User: The target is the small subunit of exodeoxyribonuclease 7. What site does this 88-residue minibinder cover?

Target: MTELTYEQALEKLDQKLRELEEGRLSLEDSLKAVDEARAYLKVCQDRLEAAQARIEVRGEPAAPVAAESEAPF

Starting binder: SSEEKEIEKIAKIYLLGNAIDFIEENRDKLSPKEIKEEIKEAKKLIKKFVKLSLKAGLSPKTVFKLAKTSLKNLPTAKKVIKELEKLA

Co-folded model of the target and the binder:
Amino acid sequence: MTELTYEQALEKLDQKLRELEEGRLSLEDSLKAVDEARAYLKVCQDRLEAAQARIEVRGEPAAPVAAESEAPF
Amino acid sequence: SSEEKEIEKIAKIYLLGNAIDFIEENRDKLSPKEIKEEIKEAKKLIKKFVKLSLKAGLSPKTVFKLAKTSLKNLPTAKKVIKELEKLA
């Protein structure tokens, strides 16, 4: 399986969303397209979070320090 | 701008994730038309969030932190957008 780049996963996600927005899919095909969109979103999210983890190691902590007690960061 | 594009990507990932979660949780209750409308609404929320985040002067780093902690579901996402309107 070829590894998807962040940009390639975003493009494939956009294609699935267009299929859903056209409204020509059966329920079964709509849910299948949603499942595929989820898979592409996971790739995008994993890559985004990995890039941000590297920035956090080199940069300052989360901006909303005052909210630390209400939301664990 | 590159910051605008980065904020848009972050918003897309998390707000579409919320919509997909909702669809998956309610798959027995939703028609194809309702699924289509959920995707369209998510896209509207993405545009609104990006616009308000830029107006409030949020950096992509701050947007990412906010999205990760506060855009976990549709009700929370709508609440966050209301708070951004107050800042803008």

Reply: The site is mostly helical, with nonpolar target residues such as L17, V34, L41 and L48 among charged ones such as D14, E21, R38 and E49. The binder's first helix supplies most contacts, helped by its second and third. All structures and effects on binding here are computed, not measured.

User: What does E6F+I39H do to the binder?

Reply: This mutant is expected to be a weaker binder. F6 gains packing against target L10, L41 and C44, but H39 trades isoleucine's packing on target L17 and L20 for a hydrogen bond to the L20 backbone. The pose changes, and neither substitution can be blamed alone. The start remains the working design, which only an improvement replaces.

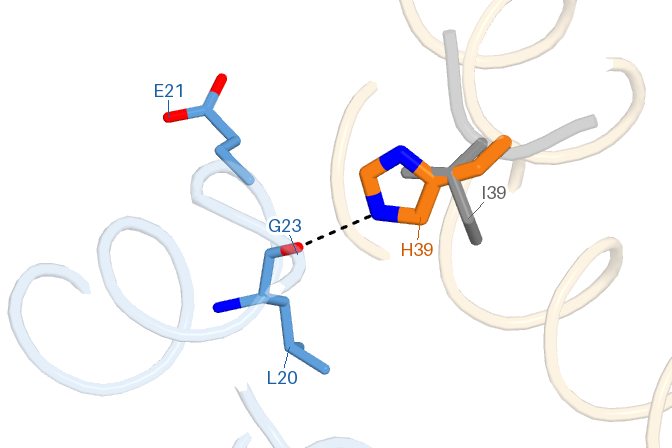
I39H near target L20, E21 and G23, with the old binder overlaid on the new pose, the old side chain gray, the new orange and the target blue. The close-ups each come from a single predicted structure, whose polar contacts are dashed; some don't hold up in repeat predictions, and the text doesn't count them.

User: And E24V?

Reply: Predicted binding is about the same. In the first helix, E24 forms a salt bridge with target R38 but lies near the like-charged target D35. Valine gives up both attraction and repulsion, which may cancel.

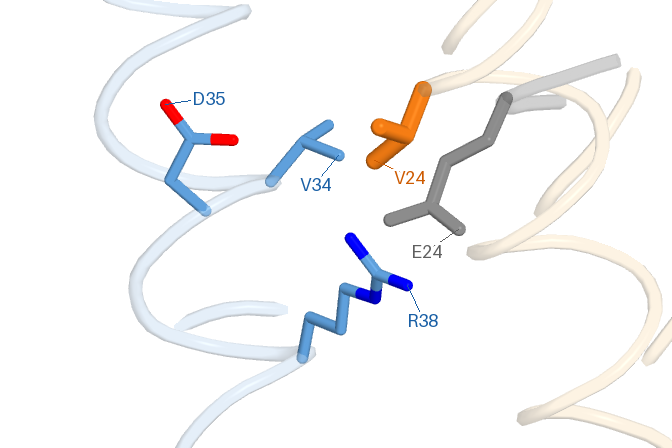
E24V beside target V34, D35 and R38.

User: What about I10L+E24S?

Reply: It should be a comparable binder. Leucine rests against target L48 as isoleucine did, while serine, like valine, only grazes target V34, D35 and R38. Neither is kept.

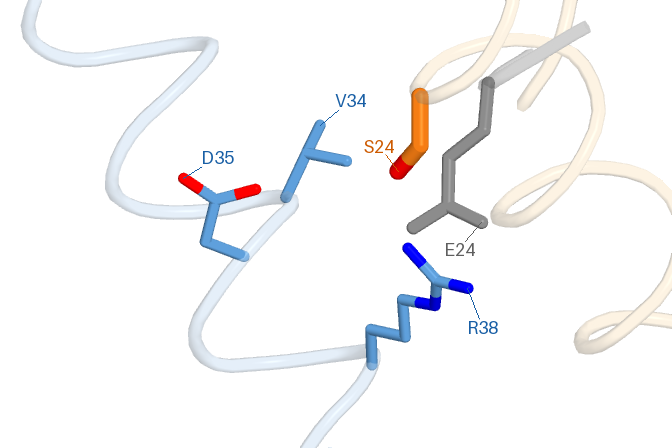
E24S beside target V34, D35 and R38.

User: How does K9R+L71E fare?

Reply: A stronger binder is expected, and it becomes the working design. R9 retains lysine's salt bridge to target E7 and packing on target L10, though not on Y6. In the third helix, E71 hydrogen-bonds to target Q45, where leucine had no lasting contact. Binder I13 also gains a backbone hydrogen bond to that glutamine. These bonds may explain the gain, but the substitutions' effects cannot be separated.

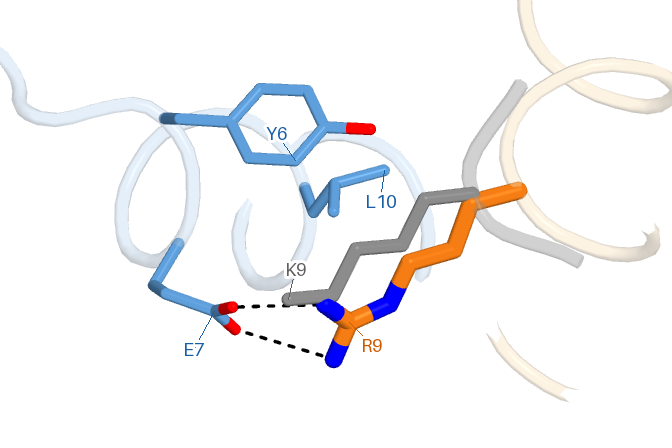
K9R with target Y6, E7 and L10.

User: What happens with E24Y?

Reply: Expect a weaker binder. Tyrosine loses the bridge to target R38, binder R27 loses one to target D35, and binder E71 releases target Q45. Since valine and serine were tolerated earlier, the ring's bulk is a likelier cause than the missing charge.

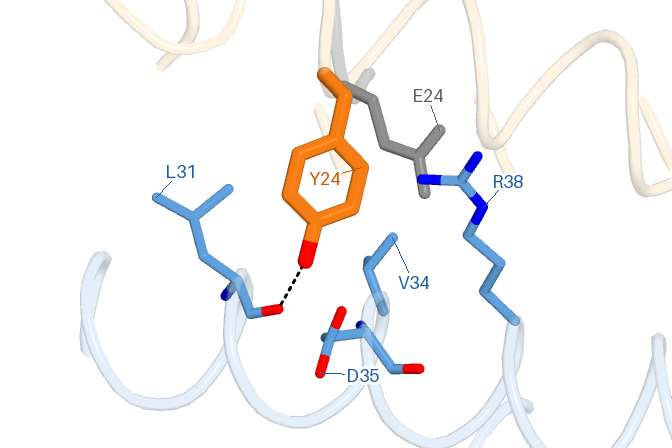
E24Y among target L31, V34, D35 and R38.

User: And R9H?

Reply: Little change in binding is predicted. Histidine still lies against target L10 without bridging to target E7, suggesting that this salt bridge is dispensable. R9 stays.

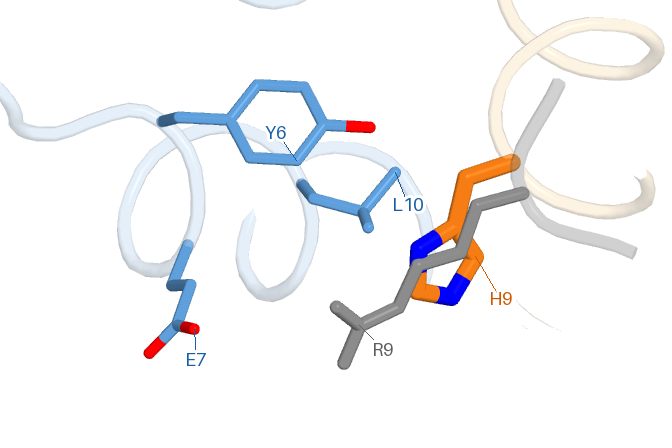
R9H with target Y6, E7 and L10.

User: What does I39M+V80A do?

Reply: The pair is expected to make a weaker binder. In the second helix, methionine keeps target L20 but loses L17, perhaps fitting less snugly than branched isoleucine. In the fourth, alanine loses a marginal contact with target F73 and could also loosen the binder's fold.

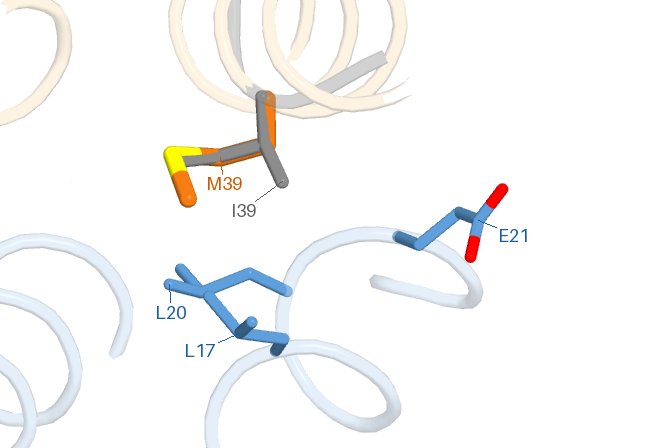
I39M near target L17, L20 and E21.

User: How about I39R?

Reply: A far weaker binder is predicted. Packing on target L17 and L20 gives way to hydrogen bonds with target S30 and the L20 backbone, in an altered pose. Every replacement of I39 tried loses target L17, suggesting that this leucine patch prefers a compact hydrophobic partner.

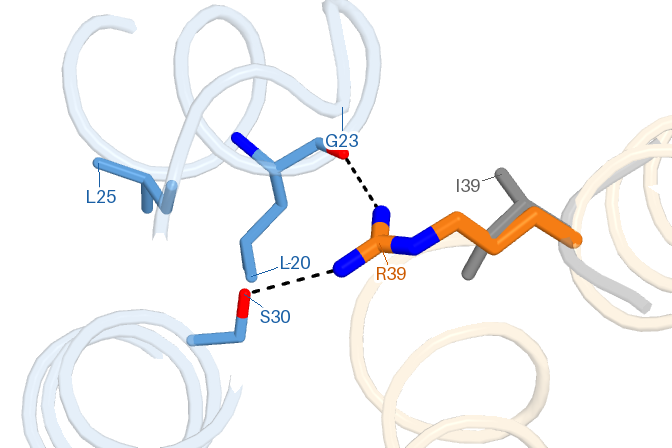
I39R near target L20, G23, L25 and S30, with the old binder overlaid on the new pose.

User: And R27K?

Reply: This mutant should bind about equally well, so R27 stays. Lysine in this loop preserves packing on target L31 but drops the salt bridge to target D35. The side chain's hydrocarbon stem may matter more than its tip.

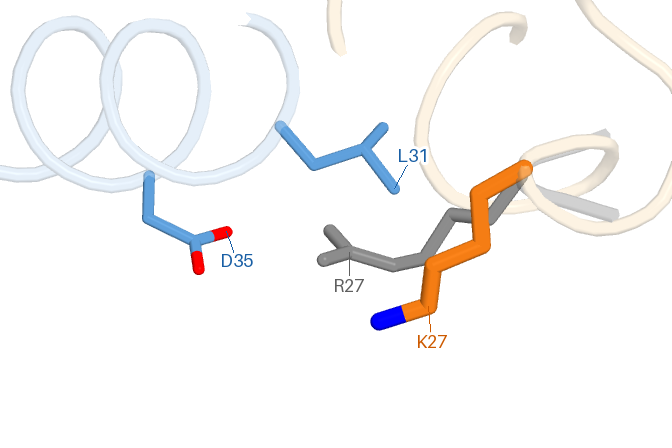
R27K beside target L31 and D35.

User: What about L45M?

Reply: Expected binding is essentially unchanged. Neither side chain at this second-helix position touches the target consistently, and L45 stays.

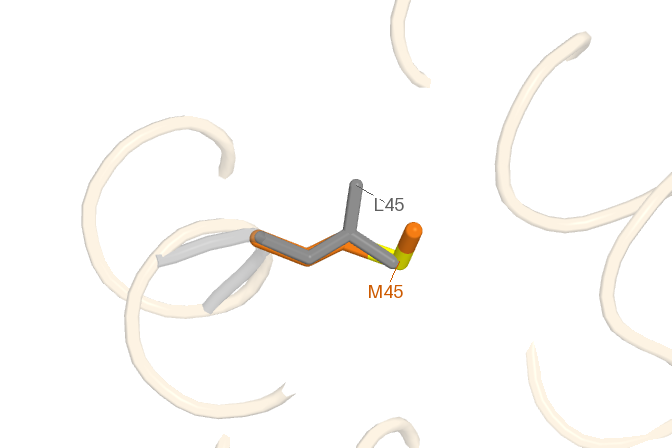
L45M, with the old binder overlaid on the new pose and no target residue close enough to draw.

User: How does L30R fare?

Reply: It is expected to be a weaker binder. Both leucine and arginine in this loop merely brush target L27, so the contacts do not explain the loss.

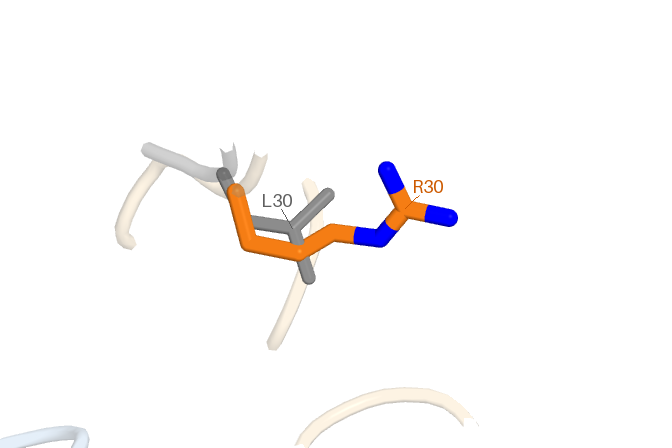
L30R, with no target residue close enough to draw.

User: What happens with I23D+R27F?

Reply: The prediction is a much weaker binder. I23 covered target V34, while R27 engaged target L31 and D35. Neither replacement holds a contact, and binder E24 and I35 also lose target R38 and L31, respectively. Aspartate is plausibly a poor partner for nonpolar valine, though either substitution could contribute.

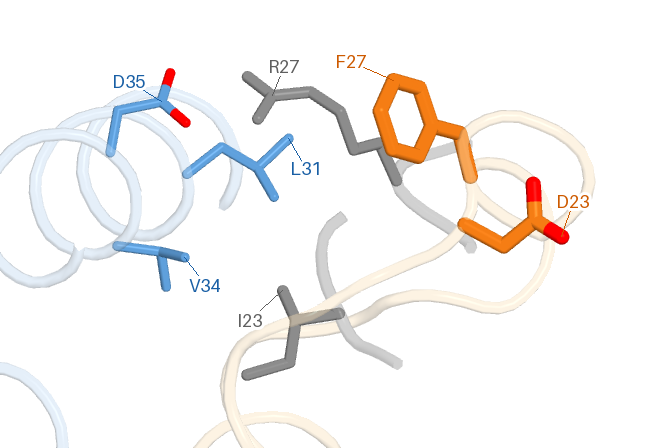
I23D+R27F near target L31, V34 and D35.

User: And K12Q+I35F?

Reply: This too is expected to be a far weaker binder. Glutamine removes the salt bridge to target D14. F35 extends isoleucine's contact with target L31 to L27 and S30, but binder L16 loses target L13, and binder I13 loses its backbone bond to target Q45. The lost charge, the added bulk or both may outweigh the new packing.

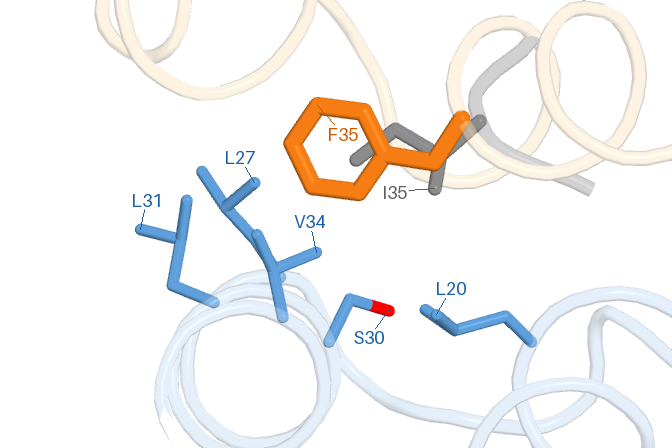
I35F among target L20, L27, S30, L31 and V34.

User: What does G17A do?

Reply: It yields what is expected to be a stronger binder, and joins the working design. Glycine skims target R38 and L41, and alanine adds only a light touch on target Q45. Contacts explain little here, but alanine favors helical structure and may steady the first helix.

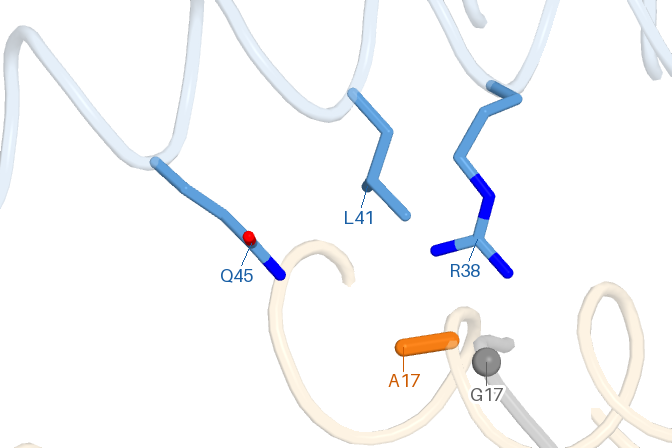
G17A facing target R38, L41 and Q45.

User: How about R9L+F64L?

Reply: A weaker binder is expected. L9 keeps target L10 without the bridge to E7. In the third helix, L64 keeps target Q52 but loses the ring's packing on L48 and E49, and binder Y14 and K68 also let go of target E49. New contacts with target Q52 and I55 apparently do not compensate. Because R9H was tolerated, F64L is the likelier cause, though it is not isolated.

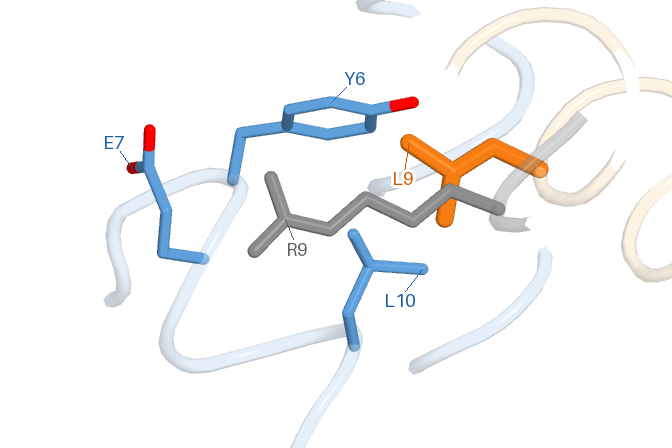
R9L with target Y6, E7 and L10.

User: And K61S?

Reply: It is predicted to bind much as before. Lysine and serine both only graze target Q52 from the third helix, so little is at stake. K61 stays.

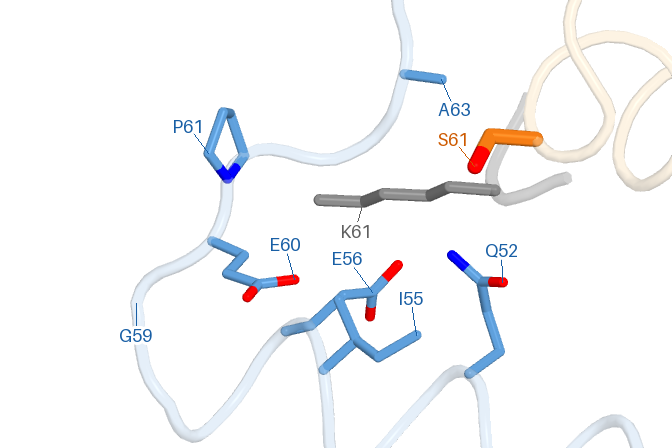
K61S near target Q52, I55 and E56.

User: What about L66V?

Reply: This mutant comes out as a weaker binder in the prediction. L66 reaches from the third helix to the target's terminal F73, which the shorter valine fails to hold. That loss, or valine's lower helix propensity, may be responsible.

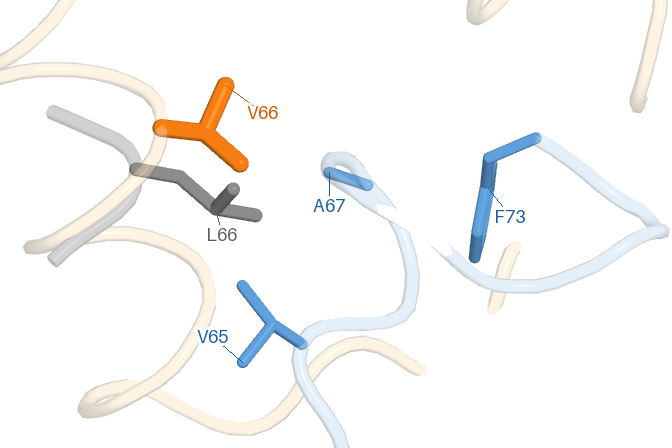
L66V with target V65, A67 and F73.

User: How does L16I+D21N fare?

Reply: It is expected to be a stronger binder, and both substitutions are kept. Position 16 retains target L17 and switches from target L13 to L41, which binder A17 now also presses against. N21 replaces a salt bridge to target R38 with a hydrogen bond. Closer packing around target L41 may be the benefit, but neither substitution earns credit alone.

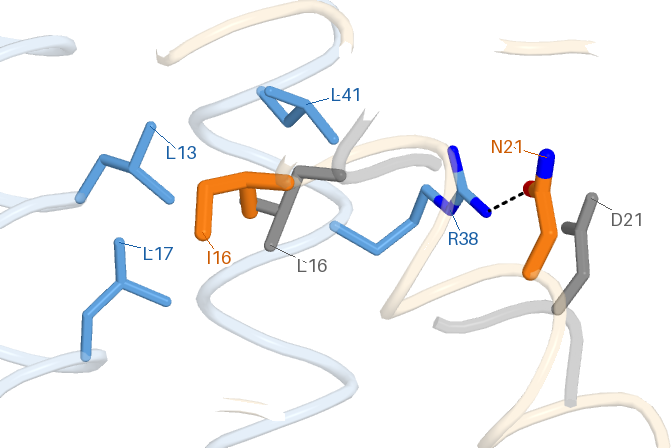
L16I+D21N with target L13, L17, R38 and L41.

User: What happens with Y14R+K68M?

Reply: Expect a much weaker binder. Y14 lay against target Q45 and hydrogen-bonded to target E49, whereas arginine holds neither, and binder E71 loses target Q45 too. Position 68 only trades a faint contact with target E49 for one with L48. Losing tyrosine therefore seems the larger problem, though the pair cannot prove it.

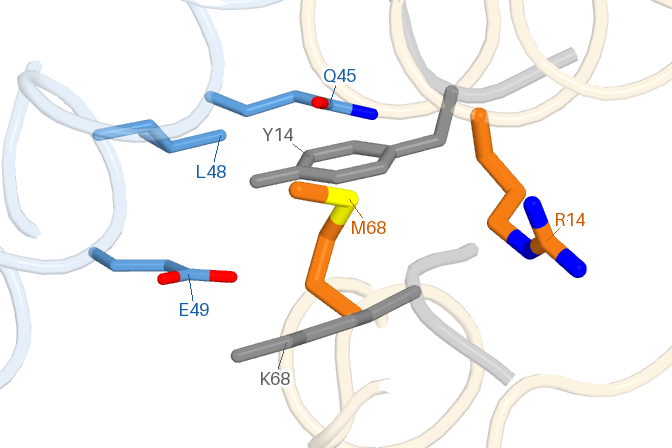
Y14R+K68M near target Q45, L48 and E49, with the old binder overlaid on the new pose.

User: Which design is best overall?

Reply: The one carrying K9R+L16I+G17A+D21N+L71E. It is expected to be a far stronger binder than the start, and its interface is predicted with confidence.

Final binder: SSEEKEIERIAKIYLIANAINFIEENRDKLSPKEIKEEIKEAKKLIKKFVKLSLKAGLSPKTVFKLAKTSEKNLPTAKKVIKELEKLA

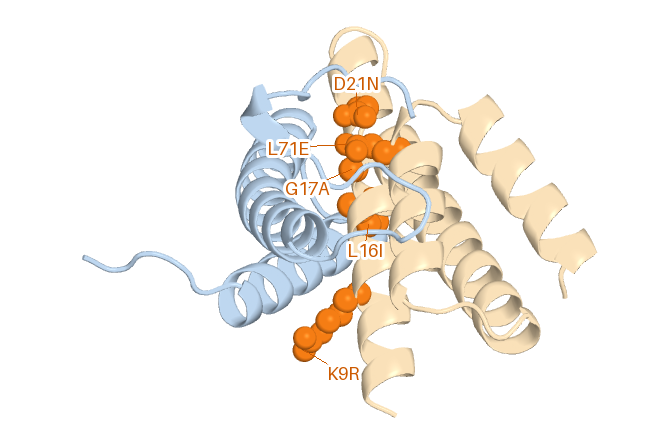
The final complex, with the target pale blue, the binder pale orange and side chains differing from the start as orange spheres.

User: What does this target want from a binder?

Reply: The predictions favor a nonpolar first-helix face, with binder I10, I13, I16, A17, I20 and I23 covering the target's stretch from V34 through L41 to L48. They also favor isoleucine at binder position 39 against target L17 and L20, leucines at binder positions 30 and 66, and probably aromatic binder Y14 and F64 near target E49.

Around that core, the favored design pairs binder K12 with target D14, binder N21 with target R38 and binder E71 with target Q45, although the evidence comes from double mutants. Salt bridges from binder positions 9, 24 and 27 appear individually dispensable.

The predictions argue against charge at binder position 39, a bulky ring at 24 and glycine at 17, and less certainly against charge at 23 or extra bulk at 35. New contacts seem to help little when established ones are lost.